The target is a bacterial Cupin 2 conserved barrel domain-containing protein.

Target sequence: MPKKSYKENLVDKPAYEVGSQQVIKGRQNPTMTFMSNDLVPGSNAYIEIGWIYEMPSPNPHIGIHTHDYPEIVLHIGTDPKNPEYLGGKIEFTVGDEKLVIEKTSALFIPKGVKHGPLTWKSVVKPHIQMVVMPGAGTIKESNPAGYLPSAKNKRKTKRSS

Starting nanobody, numbered sequentially along the chain: QVQLQESGGGLVQAGGSLRLSCAASGRTFGIYAMGWFRQAPGKEREFVATIVKYRDRTYYTDSVKGRFTISRDNAKNTVYLQMNSLKPDDTAVYYCAAKVRTRGASKDENNYQYWGQGTQVTVSS

Predicted complex (target, then binder):
């Protein structure tokens, strides 16, 4: 009989998103996935992390989209003496409202709510973007990434509603 | 960017075994998961098994657990499906698929970007 073990619930080596069709200058490439049902069965969340080093290009690189699970977007400053300081300014549209992000923060996006684009207005210090999607990986996804097509790849990219 | 070539299908009697192979070529460094799906005549294609790059974790549909084993040979960029104790209900075209993104369930065929041509498995009674 197999023994229960929690050792494999520790994800100490990320899955890298190496299959992306688009490289985003000024951001970590590839980004890192630290949680999903594929990595830890029963976790019922998708967690992806990426560093922002400088103004991304393209910017924005995520357009308007929706999905049928909620999303939490964190932007995390890297100054441990000033934990609320982000080192950047970001505009992010949720619903019909443009939000301004200038601090270490978490933003909750309810399922089905239109969101994007996400645009950096400045990057003074490196910071971390983390995306948490509760329920992703156990719920059918309509558009897994929401990446905008590059000029080279516009004809190859399909958008789902 | 990724090409998949299945092999190993054929005719076998109930209770027998087959090993399917799927060789990947092209930009294989980006593959996060490789899986097997099958389609019986008159039925929708269904998930059979997948192996995820992270720690070679494996997942199976319930009807094949304990009988089928998926494995990967990283040096050959090849995934295998060892099928034991075959039943007539296992008769189908078996498709290999590759998933190059980490988001989305690896049991859902809609999350796979590259597909092989399929190989026929026929299990006679």
């Amino acid at each position: 009989m197999p023994k229960k073990s929690y050792k494999e619930n520790l994800v100490d080596k990320p899955a890298y998103e190496v299959g992306s069709q688009q490289v985003i200058k000024g951001r970590q490439n590839p980004t890192m996935t630290f949680m999903s049902n594929d990595l830890v069965p029963g976790s019922n969340a998708y967690i992806e992390i990426g560093w922002i080093y400088e103004m991304p290009s393209p910017n924005p690189h995520i357009g308007i989209h929706t999905h049928d699970y909620p999303e939490i977007v964190l932007h995390i400053g890297t100054d441990p003496k000033n934990p609320e300081y982000l080192g950047g300014k970001i505009e992010f549209t949720v619903g019909d409202e443009k939000l301004v992000i200038e601090k270490t923060s978490a933003l909750f996006i309810p399922k089905g709510v239109k969101h994007g684009p996400l645009t950096w207005k400045s990057v003074v210090k490196p910071h971390i973007q983390m995306v948490v999607m509760p329920g992703a990986g156990t719920i059918k996804e309509s558009n897994p990434a929401g990446y905008l097509p590059s000029a080279k790849n516009k004809r190859k990219t399909k958008r789902s509603s | 960017q990724v090409q998949l070539q299945e092999s190993g299908g054929g005719l076998v009697q109930a209770g027998g075994s087959l090993r399917l192979s799927c060789a990947a070529s092209g930009r294989t460094f980006g593959i996060y998961a490789m899986g097997w799906f099958r389609q019986a005549p008159g039925k929708e294609r269904e998930f059979v098994a997948t192996i995820v790059k992270y720690r070679d974790r494996t997942y199976y549909t319930d009807s094949v657990k304990g009988r089928f084993t998926i494995s990967r040979d990283n040096a050959k960029n090849t995934v295998y499906l060892q099928m034991n104790s075959l039943k007539p209900d296992d008769t189908a075209v078996y498709y290999c698929a590759a998933k190059v993104r980490t988001r989305g369930a690896s049991k859902d065929e809609n999350n796979y970007q590259y597909w092989g041509q399929g190989t026929q498995v026929t299990v006679s009674s």

All structures here are modeled rather than measured, so read every effect on binding as a prediction.

The first variant makes the substitution Gln113Ala in the nanobody's CDR3 loop. The starting design has no reliable bound pose, so the glutamine has no assignable partners. The variant comes out level in the prediction. Ala113 makes no lasting contact with the target, and the starting design remains the current lead.

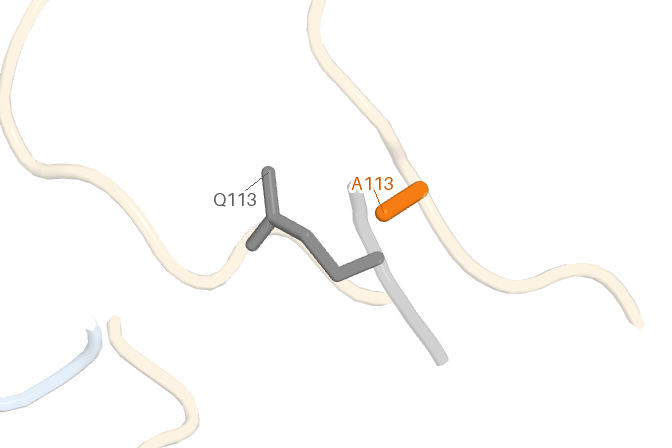
Close-up of Gln113Ala, with no target residue near enough to draw; in the close-ups the old side chain is gray, the new one orange and target residues blue. These views use one predicted model apiece and draw its polar contacts as dashes; the text counts only contacts that most of the models share.

Arg103Asn replaces a long, positively charged CDR3 side chain, whose contacts are likewise undefined, with a short neutral amide. This variant falls behind in the prediction. Its placement is also uncertain, so no particular interaction explains the loss.

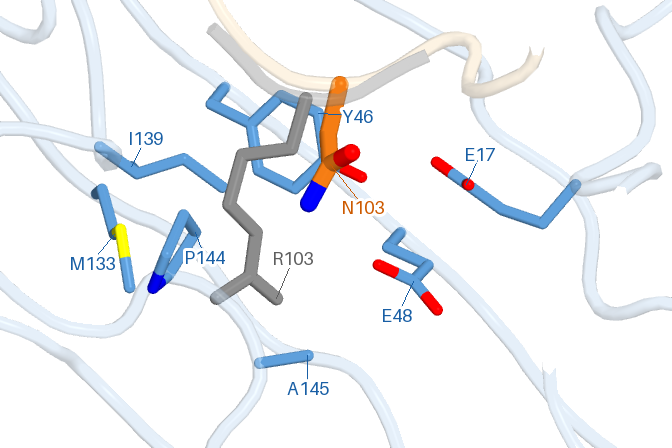
Arg103Asn, with target Glu17, Tyr46, Glu48 and Met133.

Arg101Pro changes another CDR3 arginine with no established partners. The prediction puts it behind the current lead, again without a dependable pose. Proline restricts the backbone and lacks an amide hydrogen, which may not suit this stretch of loop.

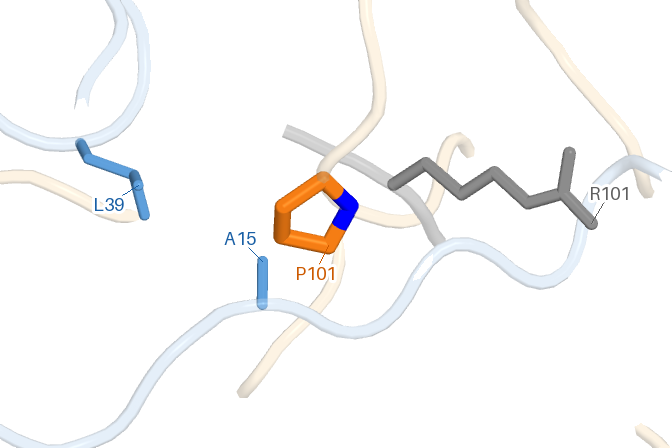
Arg101Pro, with the old binder laid onto the new pose, near target Ala15 and Leu39.

In CDR2, Arg57Leu exchanges an arginine, also without defined contacts, for a hydrophobic residue. The variant comes out ahead in the prediction and becomes the current lead. The nanobody now has a definable pose, in which Leu57 rests against target Leu39. Pairing two leucines plausibly buries nonpolar surface without the cost of immobilizing a long, charged side chain.

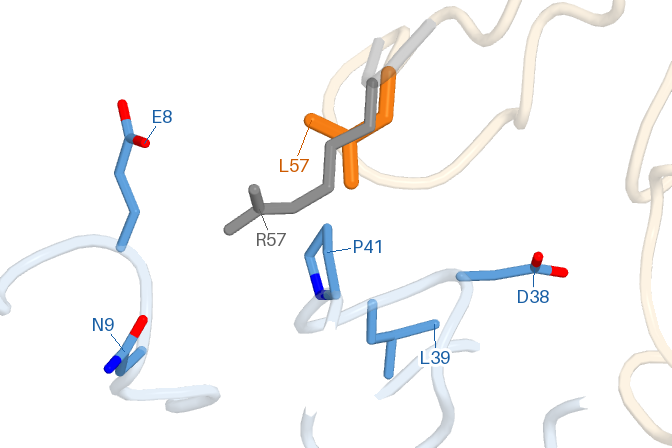
Arg57Leu, with target Glu8, Asp38, Leu39 and Pro41.

Ile31Leu moves the branch point of a CDR1 side chain that has no persistent contact with the target. It comes out behind in the prediction, and the pose becomes uncertain. Interface contacts do not account for this, although isoleucine may help to shape the loop.

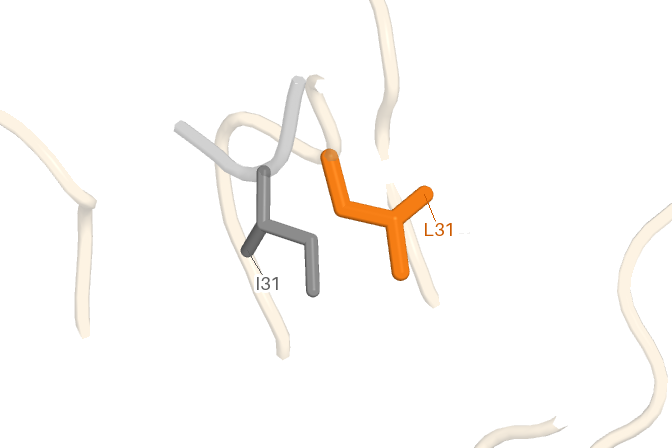
Ile31Leu, with no target residue close enough to be drawn.

The next variant combines Thr102His and Gly104Asn in CDR3. Thr102 lies against target Ala15 and Thr33, hydrogen-bonds to target Glu17, Thr33 and Tyr46, and also bonds to Glu17 through its backbone. Gly104 only grazes target Asp38. Together, the substitutions land far behind in the prediction, with no trustworthy pose. Histidine may disrupt the threonine's hydrogen bonds, or the loop may need glycine's flexibility; the pair cannot separate these explanations.

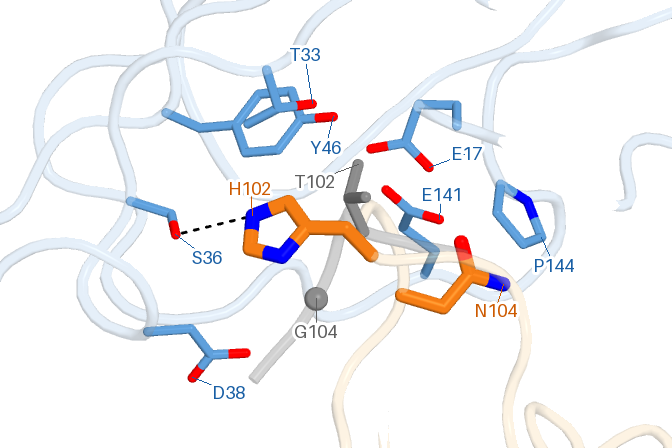
Thr102His and Gly104Asn, with target Glu17, Thr33, Asp38 and Tyr46.

Tyr59Val shortens a CDR2 residue that hydrogen-bonds to the backbone of target Asp38 and sits against target Pro41. The prediction places this variant far behind the current lead, and its binding mode is unresolved. Valine has neither a hydroxyl nor the reach of an aromatic ring, so it probably forfeits both interactions with this target loop.

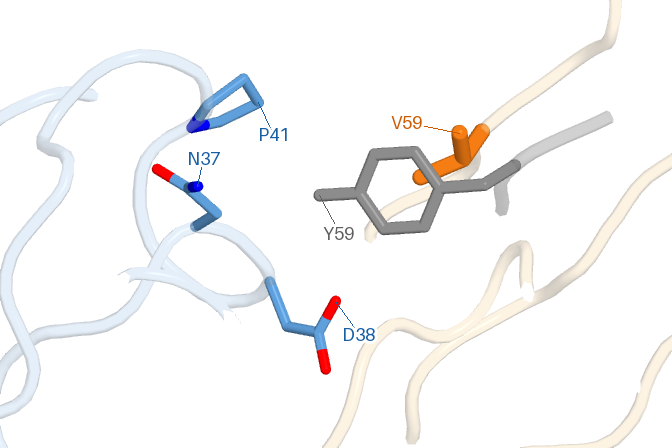
Tyr59Val, with target Asn37, Asp38 and Pro41.

Arg101Leu returns to a CDR3 arginine that, in the current lead, only brushes target Glu17, Ser20 and Pro144. The two designs come out about even in the prediction. Leu101 settles against target Ser20, apparently trading a few weak contacts for one modest one. The current lead keeps its arginine.

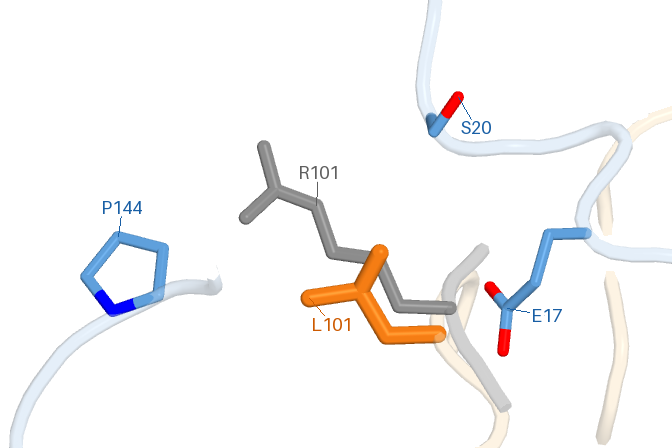
Arg101Leu, with target Glu17, Ser20 and Pro144.

Tyr32Pro in CDR1 is next paired with the reversion Leu57Arg in CDR2. Tyr32 touches target Ala15 and hydrogen-bonds to target Asp38, while Leu57 contacts target Leu39. The combination comes out level in the prediction and is not carried forward.

The pose shifts, bringing Pro32 against target Val18. Arg57 still touches target Leu39, forms a salt bridge with target Glu8 and hydrogen-bonds to the backbone of both. Elsewhere, nanobody Val52 and Lys99 engage target Asp38, and nanobody Tyr54 meets target Lys13. Gains and losses may cancel, but neither substitution can be judged separately.

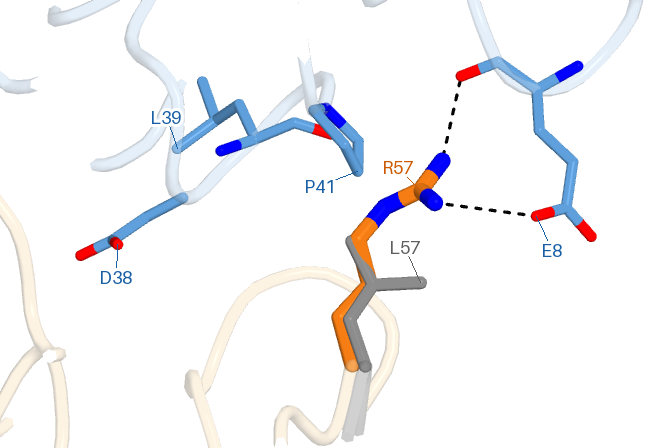
The Leu57Arg substitution, with target Glu8, Asp38, Leu39 and Pro41.

Ser106Ile replaces a CDR3 serine that hydrogen-bonds to target Asp38. This variant trails in the prediction and cannot be placed with confidence. The likely reason is that isoleucine sets nonpolar bulk beside a carboxylate while removing the hydroxyl that satisfied it.

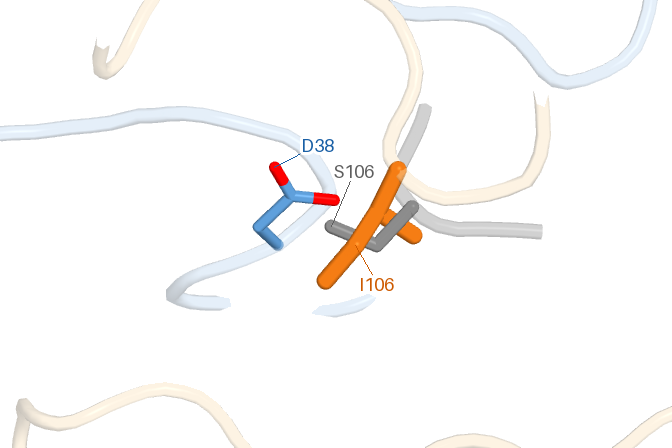
Ser106Ile, with target Asp38.

Another double variant joins Tyr32His in CDR1 with Ala105Ser in CDR3. Tyr32 contacts target Ala15 and Asp38 as before, and Ala105 lightly touches target Gly137. The pair comes out far ahead in the prediction, and both substitutions enter the current lead.

In a shifted pose, His32 keeps the hydrogen bond to target Asp38 but leaves Ala15, and Ser105 just reaches Asp38. Nanobody Val52 now lies against that same aspartate, Lys99 forms a salt bridge with it, and Arg101 forms another with target Glu17. The smaller ring or the added hydroxyl may let the loops seat better against these acidic residues, but the credit belongs to the pair.

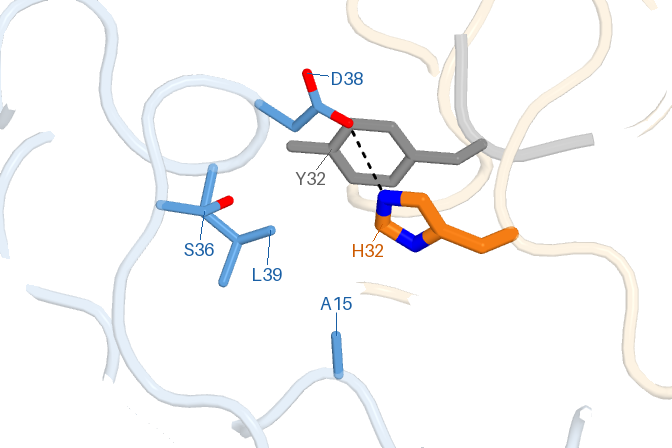
The Tyr32His substitution, with target Ala15, Ser36, Asp38 and Leu39.

Thr102Tyr enlarges the CDR3 threonine, which contacts target Glu17 and Thr33 and hydrogen-bonds to both and to target Tyr46. In the prediction it drops far behind. Tyr102 lies against target Ala15, Glu17 and Leu39, and its backbone bonds to Glu17 and Ser36, but the three side-chain hydrogen bonds are gone. The pose moves: nanobody Arg27 and Phe29 reach target Gly19, and His32 leaves target Asp38 for Glu17. Tyrosine also has a hydroxyl, but probably holds it too far from the backbone to serve this site.

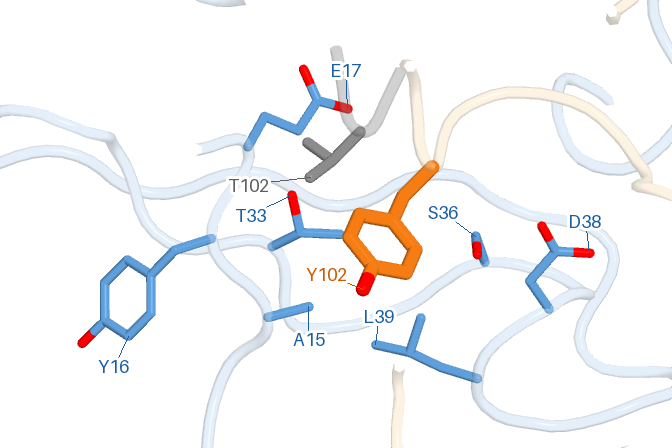
Thr102Tyr, with target Ala15, Glu17, Thr33, Ser36 and Leu39.

Tyr54Gln removes a CDR2 ring that rests on target Val11 and Leu39. The variant comes out behind in the prediction. Gln54 retains Leu39 and hydrogen-bonds to the backbone of target Lys13, while nanobody Arg103 gains a bond to the backbone of target Pro144. The Val11 contact is lost, however, suggesting that covering this hydrophobic patch is worth more than the added polar bonds.

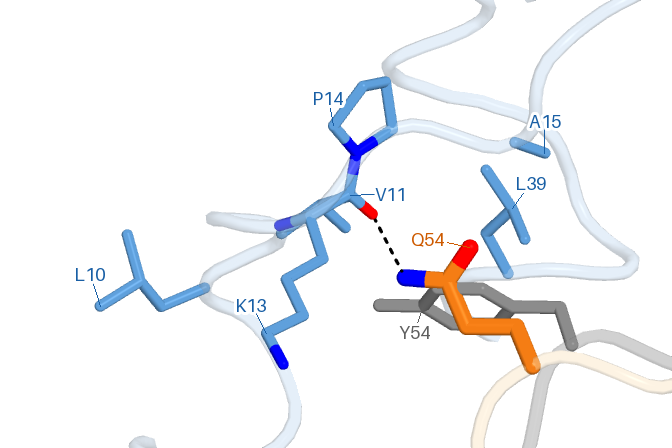
Tyr54Gln, with target Val11, Lys13 and Leu39.

Arg101Tyr alters the CDR3 arginine that now lies along target Glu17 and forms a salt bridge with it. The prediction ranks this variant behind the current lead. Tyr101 contacts target Pro144 instead, and the pose shifts so that nanobody Asn110 meets target Lys140 while nanobody Arg103 loses its salt bridge to target Glu48. Losing two charge pairs probably outweighs the new packing. Leucine was tolerated here earlier, but in a design where Arg101 had no salt bridge to lose.

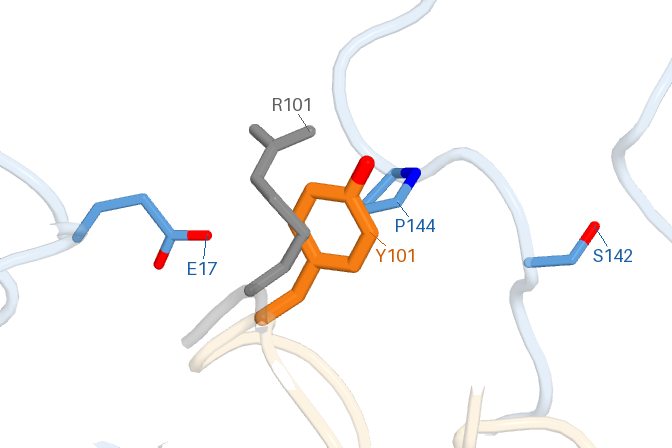
Arg101Tyr, with target Glu17, Ser142 and Pro144.

Asn111Ser trims a CDR3 residue that makes only glancing contact with target Ser142. It moves ahead in the prediction and becomes the current lead. Ser111 has no stable contact of its own, so the benefit is probably indirect. As the pose adjusts, nanobody Arg27 hydrogen-bonds to target Gln21, and nanobody Val100 meets target Gly19 with a backbone-to-backbone hydrogen bond. The salt bridge from nanobody Lys99 to target Asp38 is given up.

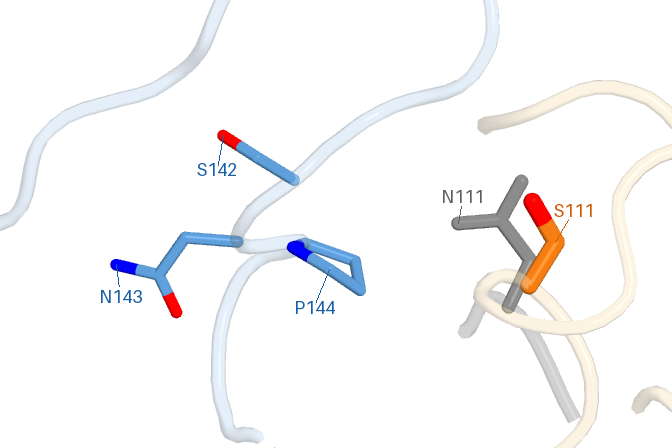
Asn111Ser, with target Ser142, Asn143 and Pro144.

Leu57Arg, this time alone, replaces the CDR2 leucine that sits against target Leu39. It comes out behind in the prediction. Arg57 touches target Leu39 and Pro41, bonds to the backbone of Glu8 and Leu39, and forms a salt bridge with Glu8. Nanobody Lys99 regains target Asp38, and Arg103 reaches target Glu141. Yet the Arg27 and Val100 hydrogen bonds to the target disappear, as does the packing of Arg101 on target Glu17. Arginine seems to gain its local contacts at the expense of the fit elsewhere.

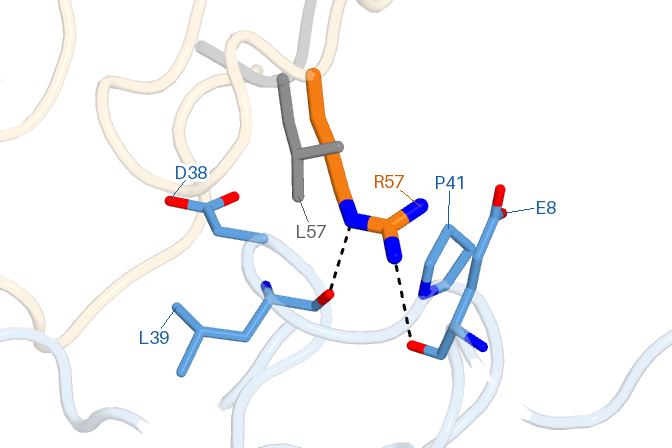
Leu57Arg, with target Glu8, Asp38, Leu39 and Pro41.

Arg103Tyr replaces a CDR3 arginine that lies against target Tyr46 and Met133 and forms a salt bridge with target Glu48, all on strands. The prediction leaves this variant far behind. Tyr103 keeps both packing partners and adds target Pro144, but cannot supply the charge. The pose shifts; nanobody Lys99 recovers target Asp38, while Arg101 loses target Gly19 and Asp108 loses its bond to the backbone of target Glu141. This site appears to need both arginine's long stem and its positive tip, consistent with the earlier setback for asparagine.

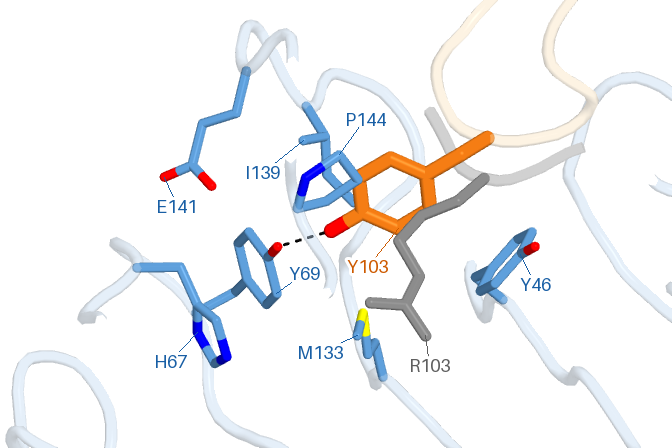
Arg103Tyr, with target Tyr46, Met133, Glu141 and Pro144.

The best design overall carries Tyr32His, Arg57Leu, Ala105Ser and Asn111Ser. It comes out far ahead of the start in the prediction, with a confidently modeled interface.

Final sequence: QVQLQESGGGLVQAGGSLRLSCAASGRTFGIHAMGWFRQAPGKEREFVATIVKYRDLTYYTDSVKGRFTISRDNAKNTVYLQMNSLKPDDTAVYYCAAKVRTRGSSKDENSYQYWGQGTQVTVSS

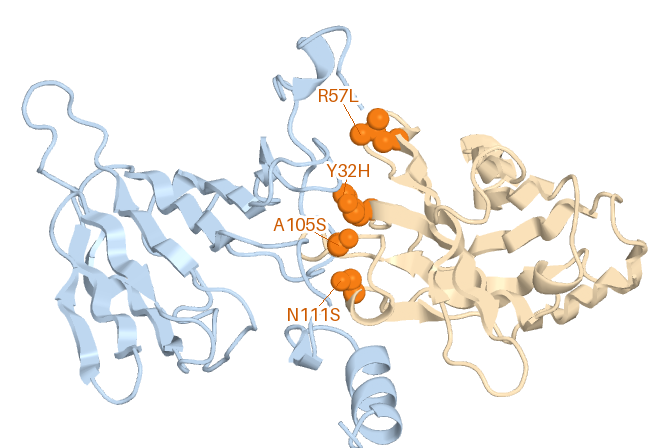
The final complex, with the target pale blue, the nanobody pale orange and the side chains that differ from the start as orange spheres.

For this target, the predictions favor a CDR3 that reaches the strands with precisely sized polar side chains. Nanobody Thr102 supplies a short hydroxyl for target Glu17, Thr33 and Tyr46, and the flanking Arg101 and Arg103 supply positive charge for target Glu17 and Glu48. Target Asp38 is best met by hydrogen-bond donors, here nanobody His32 and Ser106, with Tyr59 bonding to its backbone and covering target Pro41. The patch at target Val11 and Leu39 favors aromatic or aliphatic partners such as nanobody Tyr54 and Leu57.

Around this core, the model pairs nanobody Arg55 with target Glu8, Glu109 with target Lys140, and Val100 with target Gly19, although no substitution tests these positions. A small serine is favored at nanobody position 111, even without a steady contact.

The predictions disfavor tyrosine at nanobody positions 101 to 103, nonpolar bulk at 106, loss of the rings at 54 and 59, and arginine at 57. Extra contacts at one residue are a poor guide when they come with the loss of well-matched interactions elsewhere.